Mutations at a nanobody interface with a blue-light-activated histidine kinase

The target was a blue-light-activated histidine kinase, represented by this sequence: MINFQDYDNGVAKFNEALKINSNPVFSWDFYSDAFMQLKSRNVDTKKIKELALASKWVNVHWDIKNALSEEVIVVTDASLTIVFASQNIAKMNGYKSEEVVGKSPRMFQGAATCQETSNEIKKAIKNGVPFEKKVVNYKKNGDVYYCLIKGFPVFNKKGNLSHFIAFEQAA

The starting binder was this nanobody: EVQLVESGGGLVQPGGSLTLSCAASGFTFSSNAMAWYRQAPGKKRELVAFINTKGATFYMDSVKGRFTISRDNAKNSVYLQMNSLRAEDTAVYYCAAYLVDLGLLSWGQGTLVTVSS

Here is the predicted structure of the unmutated complex.
């Protein structure tokens, strides 16, 4: 038989631990940032799922929500036009998602970008195979950074190349 | 029924070699891309090598120059030649088929590769 006094004491200790672990000023700022990041990832995940459904993607096996915790996701159509960029791209390179949608990924390249690396990516895309390359890219403010890009072809139900999905991380 | 059966795993010393094989059945092999994935204990499954229907390939950076993926459409088989094996190559290796007609990524049961002295 459960002792009500033991139950009540247990609940009180639990509530006190929660209060002690909640620093009002620091926890509020951290909580607000964490909440915004989770909301951003949920929105981006939903948009990718909507794109996948509308485009009749097959063989989708990536854990998109988990990937967004550490990586930026950029999706292009088969013509290499950006149709989606996750919101965390702004933290990586200074561009807002809406600034890059409709553009080419070449917008991130510049004089320091190795042409051989760029050509190898182009060849992988033409052949419809994955690629993984460290590319010199330019932030919106002109700063140079290394970007590790893992690109994967995405096919539709008809077997045609529909899109390329890229998982990107500043190195 | 789609079946992918891996074989050729085992225990090997660092610097050694293994050839993994995957026998495929239940789908039109020549019309689908094939891949090898691996999963080390406590790690996520990762793409190791990929080959499309025209023979174009991809390799993850850590295995380039050491591993070679190939396919034999007459035998409905995909292979992974693994040379210069390292301890970090220890994993369960999975054959995967990109089944476009069925809209599925299909997996085999896996074969264990252990690289240790």

The site combined target strands around Phe131 and Phe152 with neighbouring loops. From the binder's CDR2, Phe50, Asn52, Ala56 and Phe58 covered the target stretch from Asn127 to Glu132, while framework Leu47 rested on target Pro130 and Phe152. CDR3 faced the target loops bearing Asn59, His61 and Gly159, and framework Tyr37 hydrogen-bonded to His61. Numbering is sequential along each chain and follows no antibody scheme.

All structures were computed, and every binding outcome is a prediction from the modelled interface, not a measurement. Each round was compared with the best design so far, called the parent sequence.

Round 1 changed binder Leu104 to Glu and Leu105 to Tyr, and predicted binding was greatly reduced. The Leu104 backbone had hydrogen-bonded to target Asn59, and Leu105 had lain against target His61. The variant could not be placed reliably, so its contacts offered no explanation.

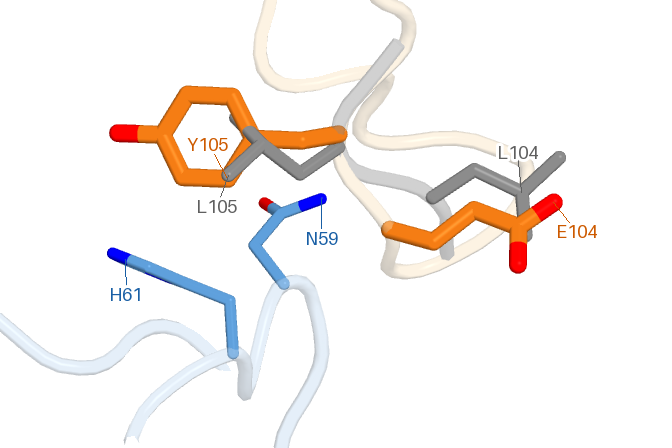
Leu104 to Glu and Leu105 to Tyr, overlaid on the parent pose, with old side chains gray, new ones orange, and target Asn59 and His61 blue. Dashes in these pictures mark polar contacts in a single prediction; the text goes by what most predictions agree on, which may be fewer bonds.

In round 2, Phe50 to Thr with Val100 to Tyr was predicted to bind far worse. Phe50 had covered target Val129 and Pro130, and Val100 had met target Gly159. No dependable pose emerged, but a small polar threonine would plausibly cover the nonpolar valine and proline poorly.

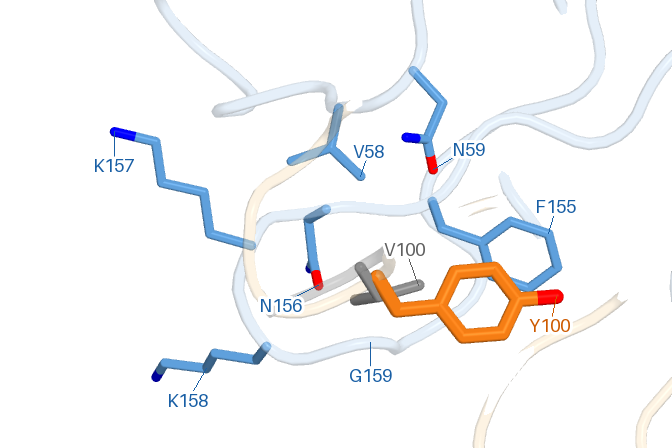
Val100 to Tyr, overlaid on the parent pose near target Asn59, Phe155 and Gly159.

Round 3 combined Ala56 to Asp with Val100 to Phe, and predicted binding improved. Asp56 sat against target Asn127, as alanine had. Phe100 kept the contact with target Gly159 and also reached target Phe155. Added aromatic packing was a likely reason, although the mutations were not tested separately. Both entered the parent sequence.

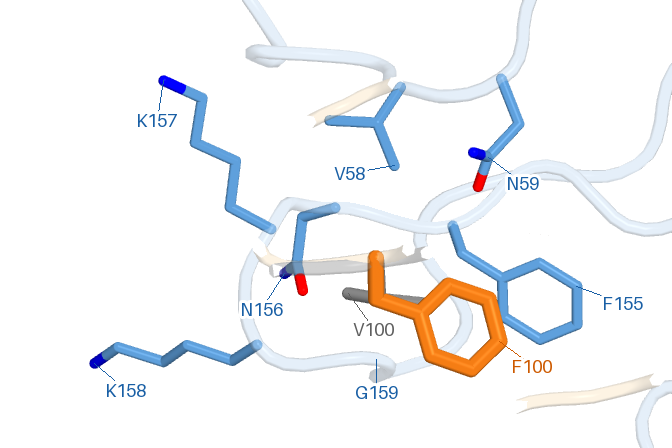
Val100 to Phe beside target Val58, Asn59 and the Phe155 to Gly159 segment.

Tyr98 to Ile and Leu104 to Glu, in round 4, sharply reduced predicted binding. Ile98 retained tyrosine's contact with target Asn59 and added Phe155, while binder Tyr37 and Trp107 gained packing against target His61. Glu104, however, only grazed target Val58, and the backbone bond to Asn59 was gone. That loss may have outweighed the new packing.

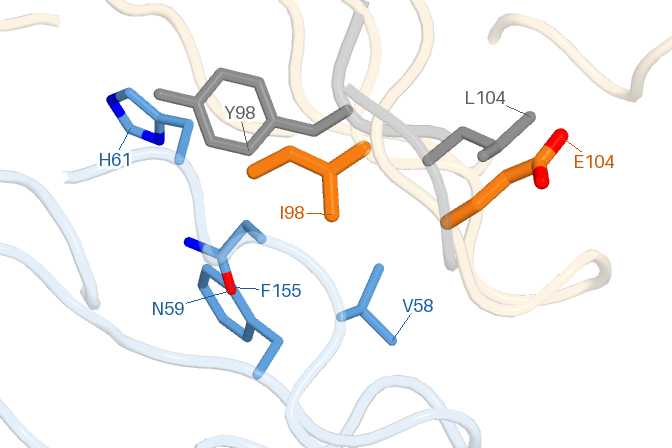
Tyr98 to Ile and Leu104 to Glu with target Val58, Asn59, His61 and Phe155.

Round 5 introduced Phe100 to Met and Leu104 to Lys, giving a variant predicted to bind much more weakly. The mutations removed the ring lying on target Phe155 and Gly159 and put a charge on the residue bonded to target Asn59. Either could have unsettled CDR3, but the pose was too uncertain to tell.

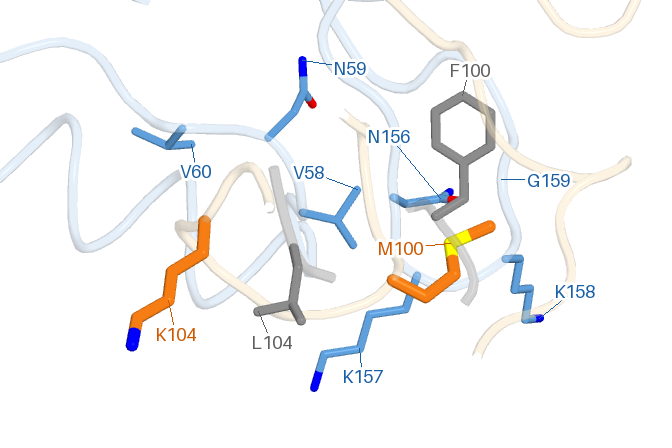
Phe100 to Met and Leu104 to Lys near target Val58, Asn59, Lys157 and Gly159.

With Phe50 to Met and Asp56 to Asn in round 6, predicted binding fell steeply. The parent residues had touched target Val129, Pro130 and Asn127, whereas the variant had no trustworthy placement. Methionine is nonpolar but flexible, so position 50 may have needed the flat face of a ring, though the loss of Asp56 could also have mattered.

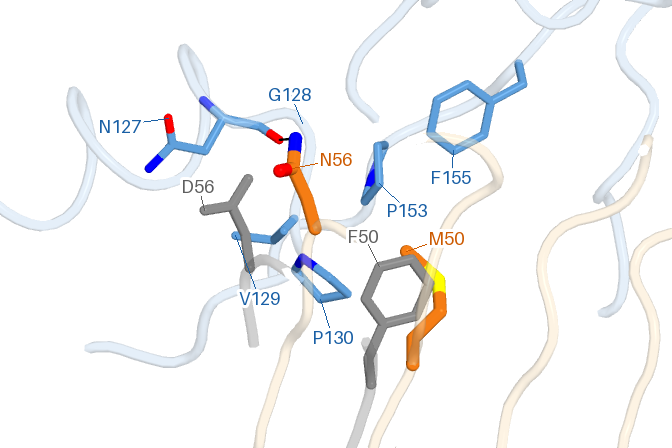
Phe50 to Met and Asp56 to Asn with target Asn127, Val129 and Pro130.

Round 7 paired Asp56 to Ser with Leu104 to Arg and was predicted to bind far worse. Ser56 only brushed target Asn127 and Val129, and binder Asn52 no longer packed against Val129. Arg104 skimmed target Val58 without the backbone bond to Asn59. Both CDR2 and CDR3 appeared to have loosened.

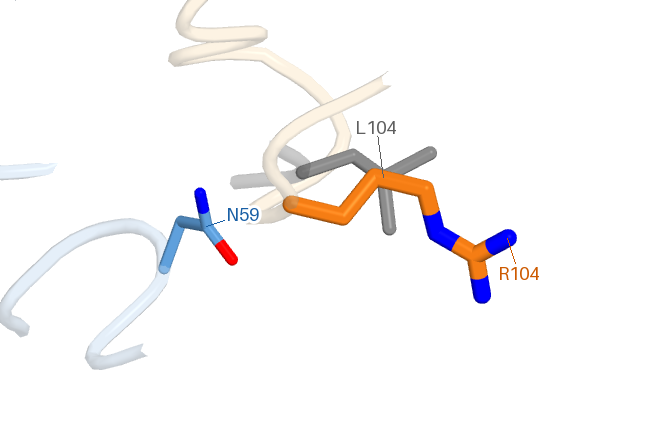
Leu104 to Arg beside target Asn59.

In round 8, Phe50 to Val and Asp101 to Tyr greatly reduced predicted binding. Asp101 had made only glancing contact with target Lys157, whereas Phe50 had lain on target Val129 and Pro130. Shortening residue 50 was therefore the likelier cause, though no reliable pose was available to support this.

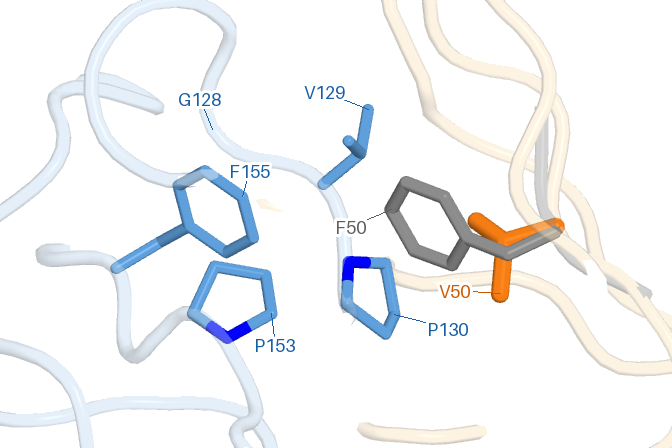
Phe50 to Val, overlaid on the parent pose near target Val129, Pro130 and Phe155.

Round 9 changed Phe100 to Tyr and Leu105 to Asn, and predicted binding was much weaker. In the parent sequence, Phe100 touched target Phe155 and Gly159, and Leu105 touched target Asn59 and His61. The variant's position was unresolved, but both mutations added polar groups, which can be costly to bury without hydrogen-bond partners.

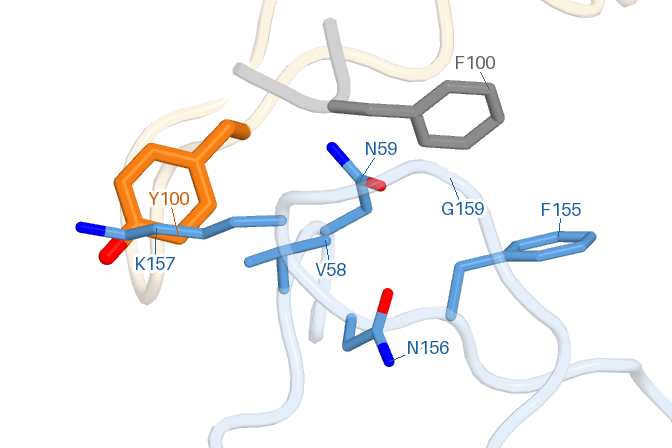
Phe100 to Tyr, overlaid on the parent pose near target Phe155, Lys157 and Gly159.

Phe100 to Thr and Leu104 to Arg followed in round 10, and predicted binding was reduced. Thr100 still met target Phe155 and Gly159, so those contacts did not require a ring, and binder Tyr98 now reached Phe155 too. Arg104 again exchanged the backbone bond to target Asn59 for a marginal contact with Val58, which may explain the decline.

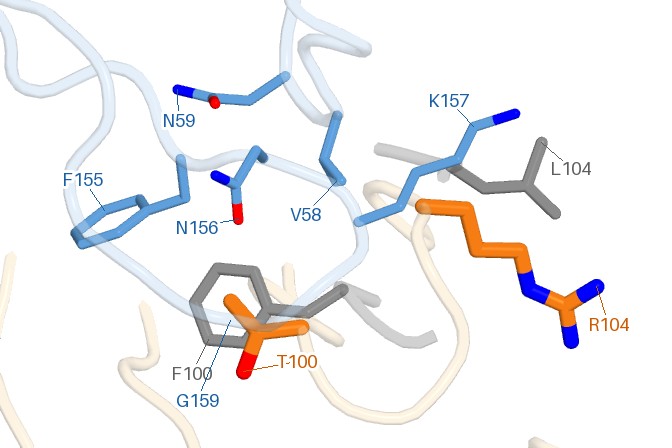
Phe100 to Thr and Leu104 to Arg with target Val58, Asn59, Phe155 and Gly159.

Round 11 combined Ala33 to Pro with Tyr98 to Ile, and the variant was predicted to bind more tightly. Residue 33, in CDR1, had no persistent target contact before or after. Ile98 kept target Asn59 and added Phe155, a suitable partner for a branched nonpolar side chain, and binder Tyr37 gained packing on target His61. The Leu104 backbone bond to Asn59 disappeared, showing that it was dispensable in this setting. Proline may have helped indirectly by stiffening CDR1. Both mutations were carried forward.

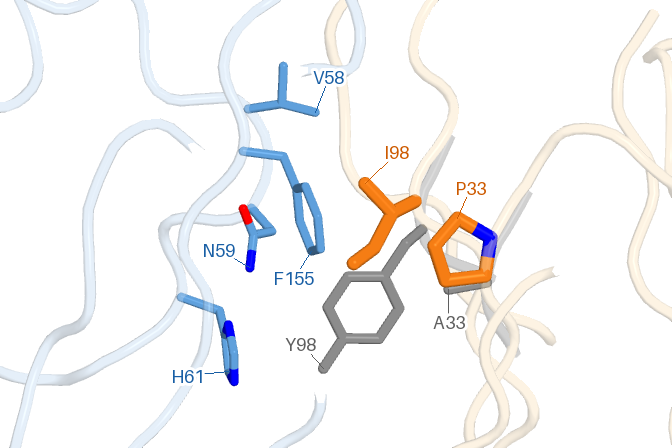
Ala33 to Pro and Tyr98 to Ile, shown with target Val58, Asn59, His61 and Phe155.

In round 12, Phe50 to Val with Gly103 to Gln was predicted to bind far more weakly. Gly103 had lightly touched target Val58 and Lys157, and the variant yielded no credible pose. Losing glycine's flexibility may have contributed, but the result matched every earlier removal of the Phe50 ring from target Val129 and Pro130.

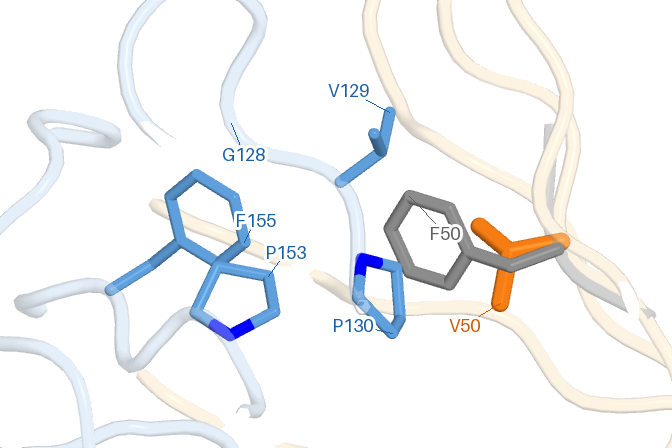
Phe50 to Val, superimposed on the parent pose beside target Val129, Pro130 and Pro153.

Round 13 changed Leu104 to Glu and Leu105 to Tyr, and predicted binding was improved. The larger Tyr105 spanned target Val58 and His61, where leucine had met only His61, while Glu104 remained peripheral, near target Val58 and Asn59. Binder Ile98 left Asn59, and binder Gly103 formed a hydrogen bond with it, backbone to backbone. Both mutations joined the parent sequence. The same pair had been strongly unfavourable in round 1, so its effect depended on the intervening changes at positions 33, 56, 98 and 100. Perhaps CDR3 could rearrange more readily once it no longer relied on the bond from residue 104.

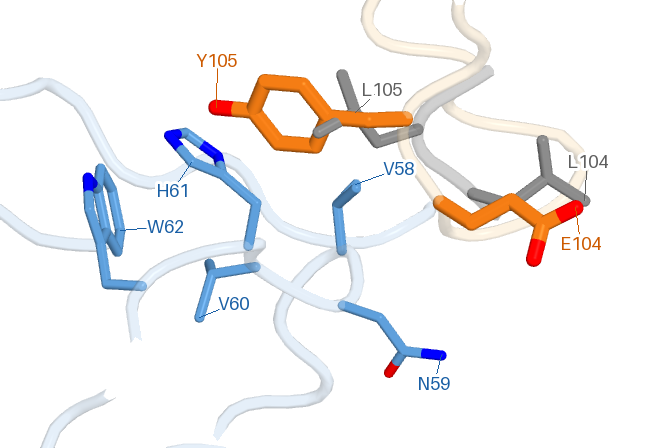
Leu104 to Glu and Leu105 to Tyr with target Val58, Asn59, His61 and Trp62.

Ser31 to Asn and Leu99 to Val, in round 14, gave a variant predicted to bind worse. Neither position contacted the target consistently in either design. Nevertheless, the Gly103 bond to target Asn59 was lost, and Tyr105 shifted from target Val58 to Asn59, suggesting an indirect change in the shape of CDR3.

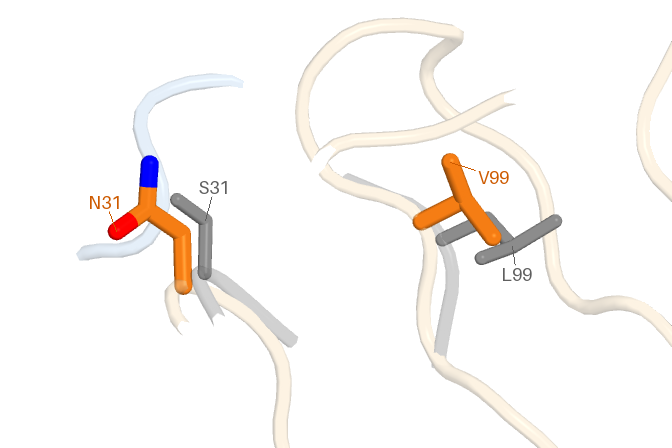
Ser31 to Asn and Leu99 to Val, with no target residue near enough to be drawn.

Round 15 introduced Ile98 to Leu and Gly103 to Glu, and predicted binding was greatly reduced. Leu98 packed against target Val58 and Phe155, as isoleucine had. Glu103 lay against target Lys157 and formed a salt bridge with it, but the backbone bond to target Asn59 and the Tyr105 contact with Val58 were lost. The charge pair probably could not compensate for a loop conformation that glycine had allowed.

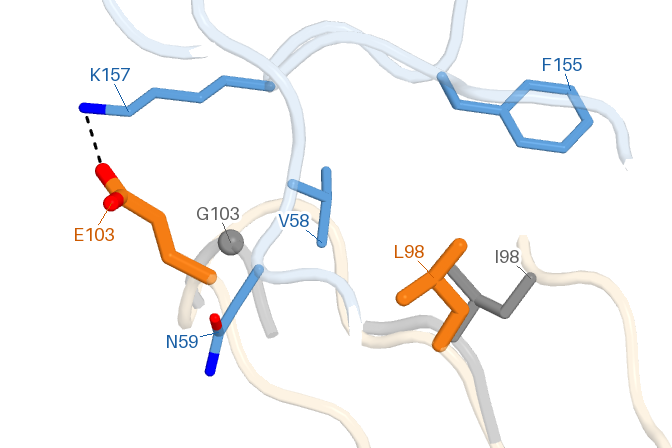
Ile98 to Leu and Gly103 to Glu with target Val58, Asn59, Phe155 and Lys157.

The best design came from round 13 and was predicted to bind far better than the starting nanobody, with a confidently modelled interface. It carried Ala33 to Pro, Ala56 to Asp, Tyr98 to Ile, Val100 to Phe, Leu104 to Glu and Leu105 to Tyr.

Its sequence was: EVQLVESGGGLVQPGGSLTLSCAASGFTFSSNPMAWYRQAPGKKRELVAFINTKGDTFYMDSVKGRFTISRDNAKNSVYLQMNSLRAEDTAVYYCAAILFDLGEYSWGQGTLVTVSS

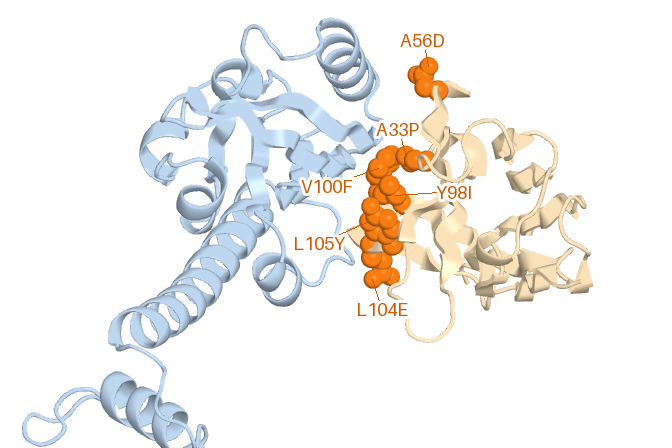
The final complex, with the target pale blue, the binder pale orange and side chains differing from the start as orange spheres.

Overall, the predictions favoured nonpolar cover around target Pro130, supplied by binder Leu47, Phe50 and Phe58, with Asn52 bonded to the backbone of target Asn127 and Asp56 alongside. In CDR3 they favoured a branched nonpolar Ile98 and an aromatic Phe100 against target Phe155, a glycine at 103 bonded to the backbone of target Asn59, and Tyr105 across target Val58 and His61. Framework Tyr37 and Trp107 also flanked that histidine.

The predictions disfavoured variants that replaced Phe50 or Gly103, or placed Tyr or Met at 100 or Asn at 105, although paired mutations left individual blame uncertain. A charge at 104 was favoured only as glutamate beside Tyr105, with the earlier retained mutations present. Preserving the fit of the whole CDR3 loop appeared to matter more than adding an isolated contact, even a salt bridge.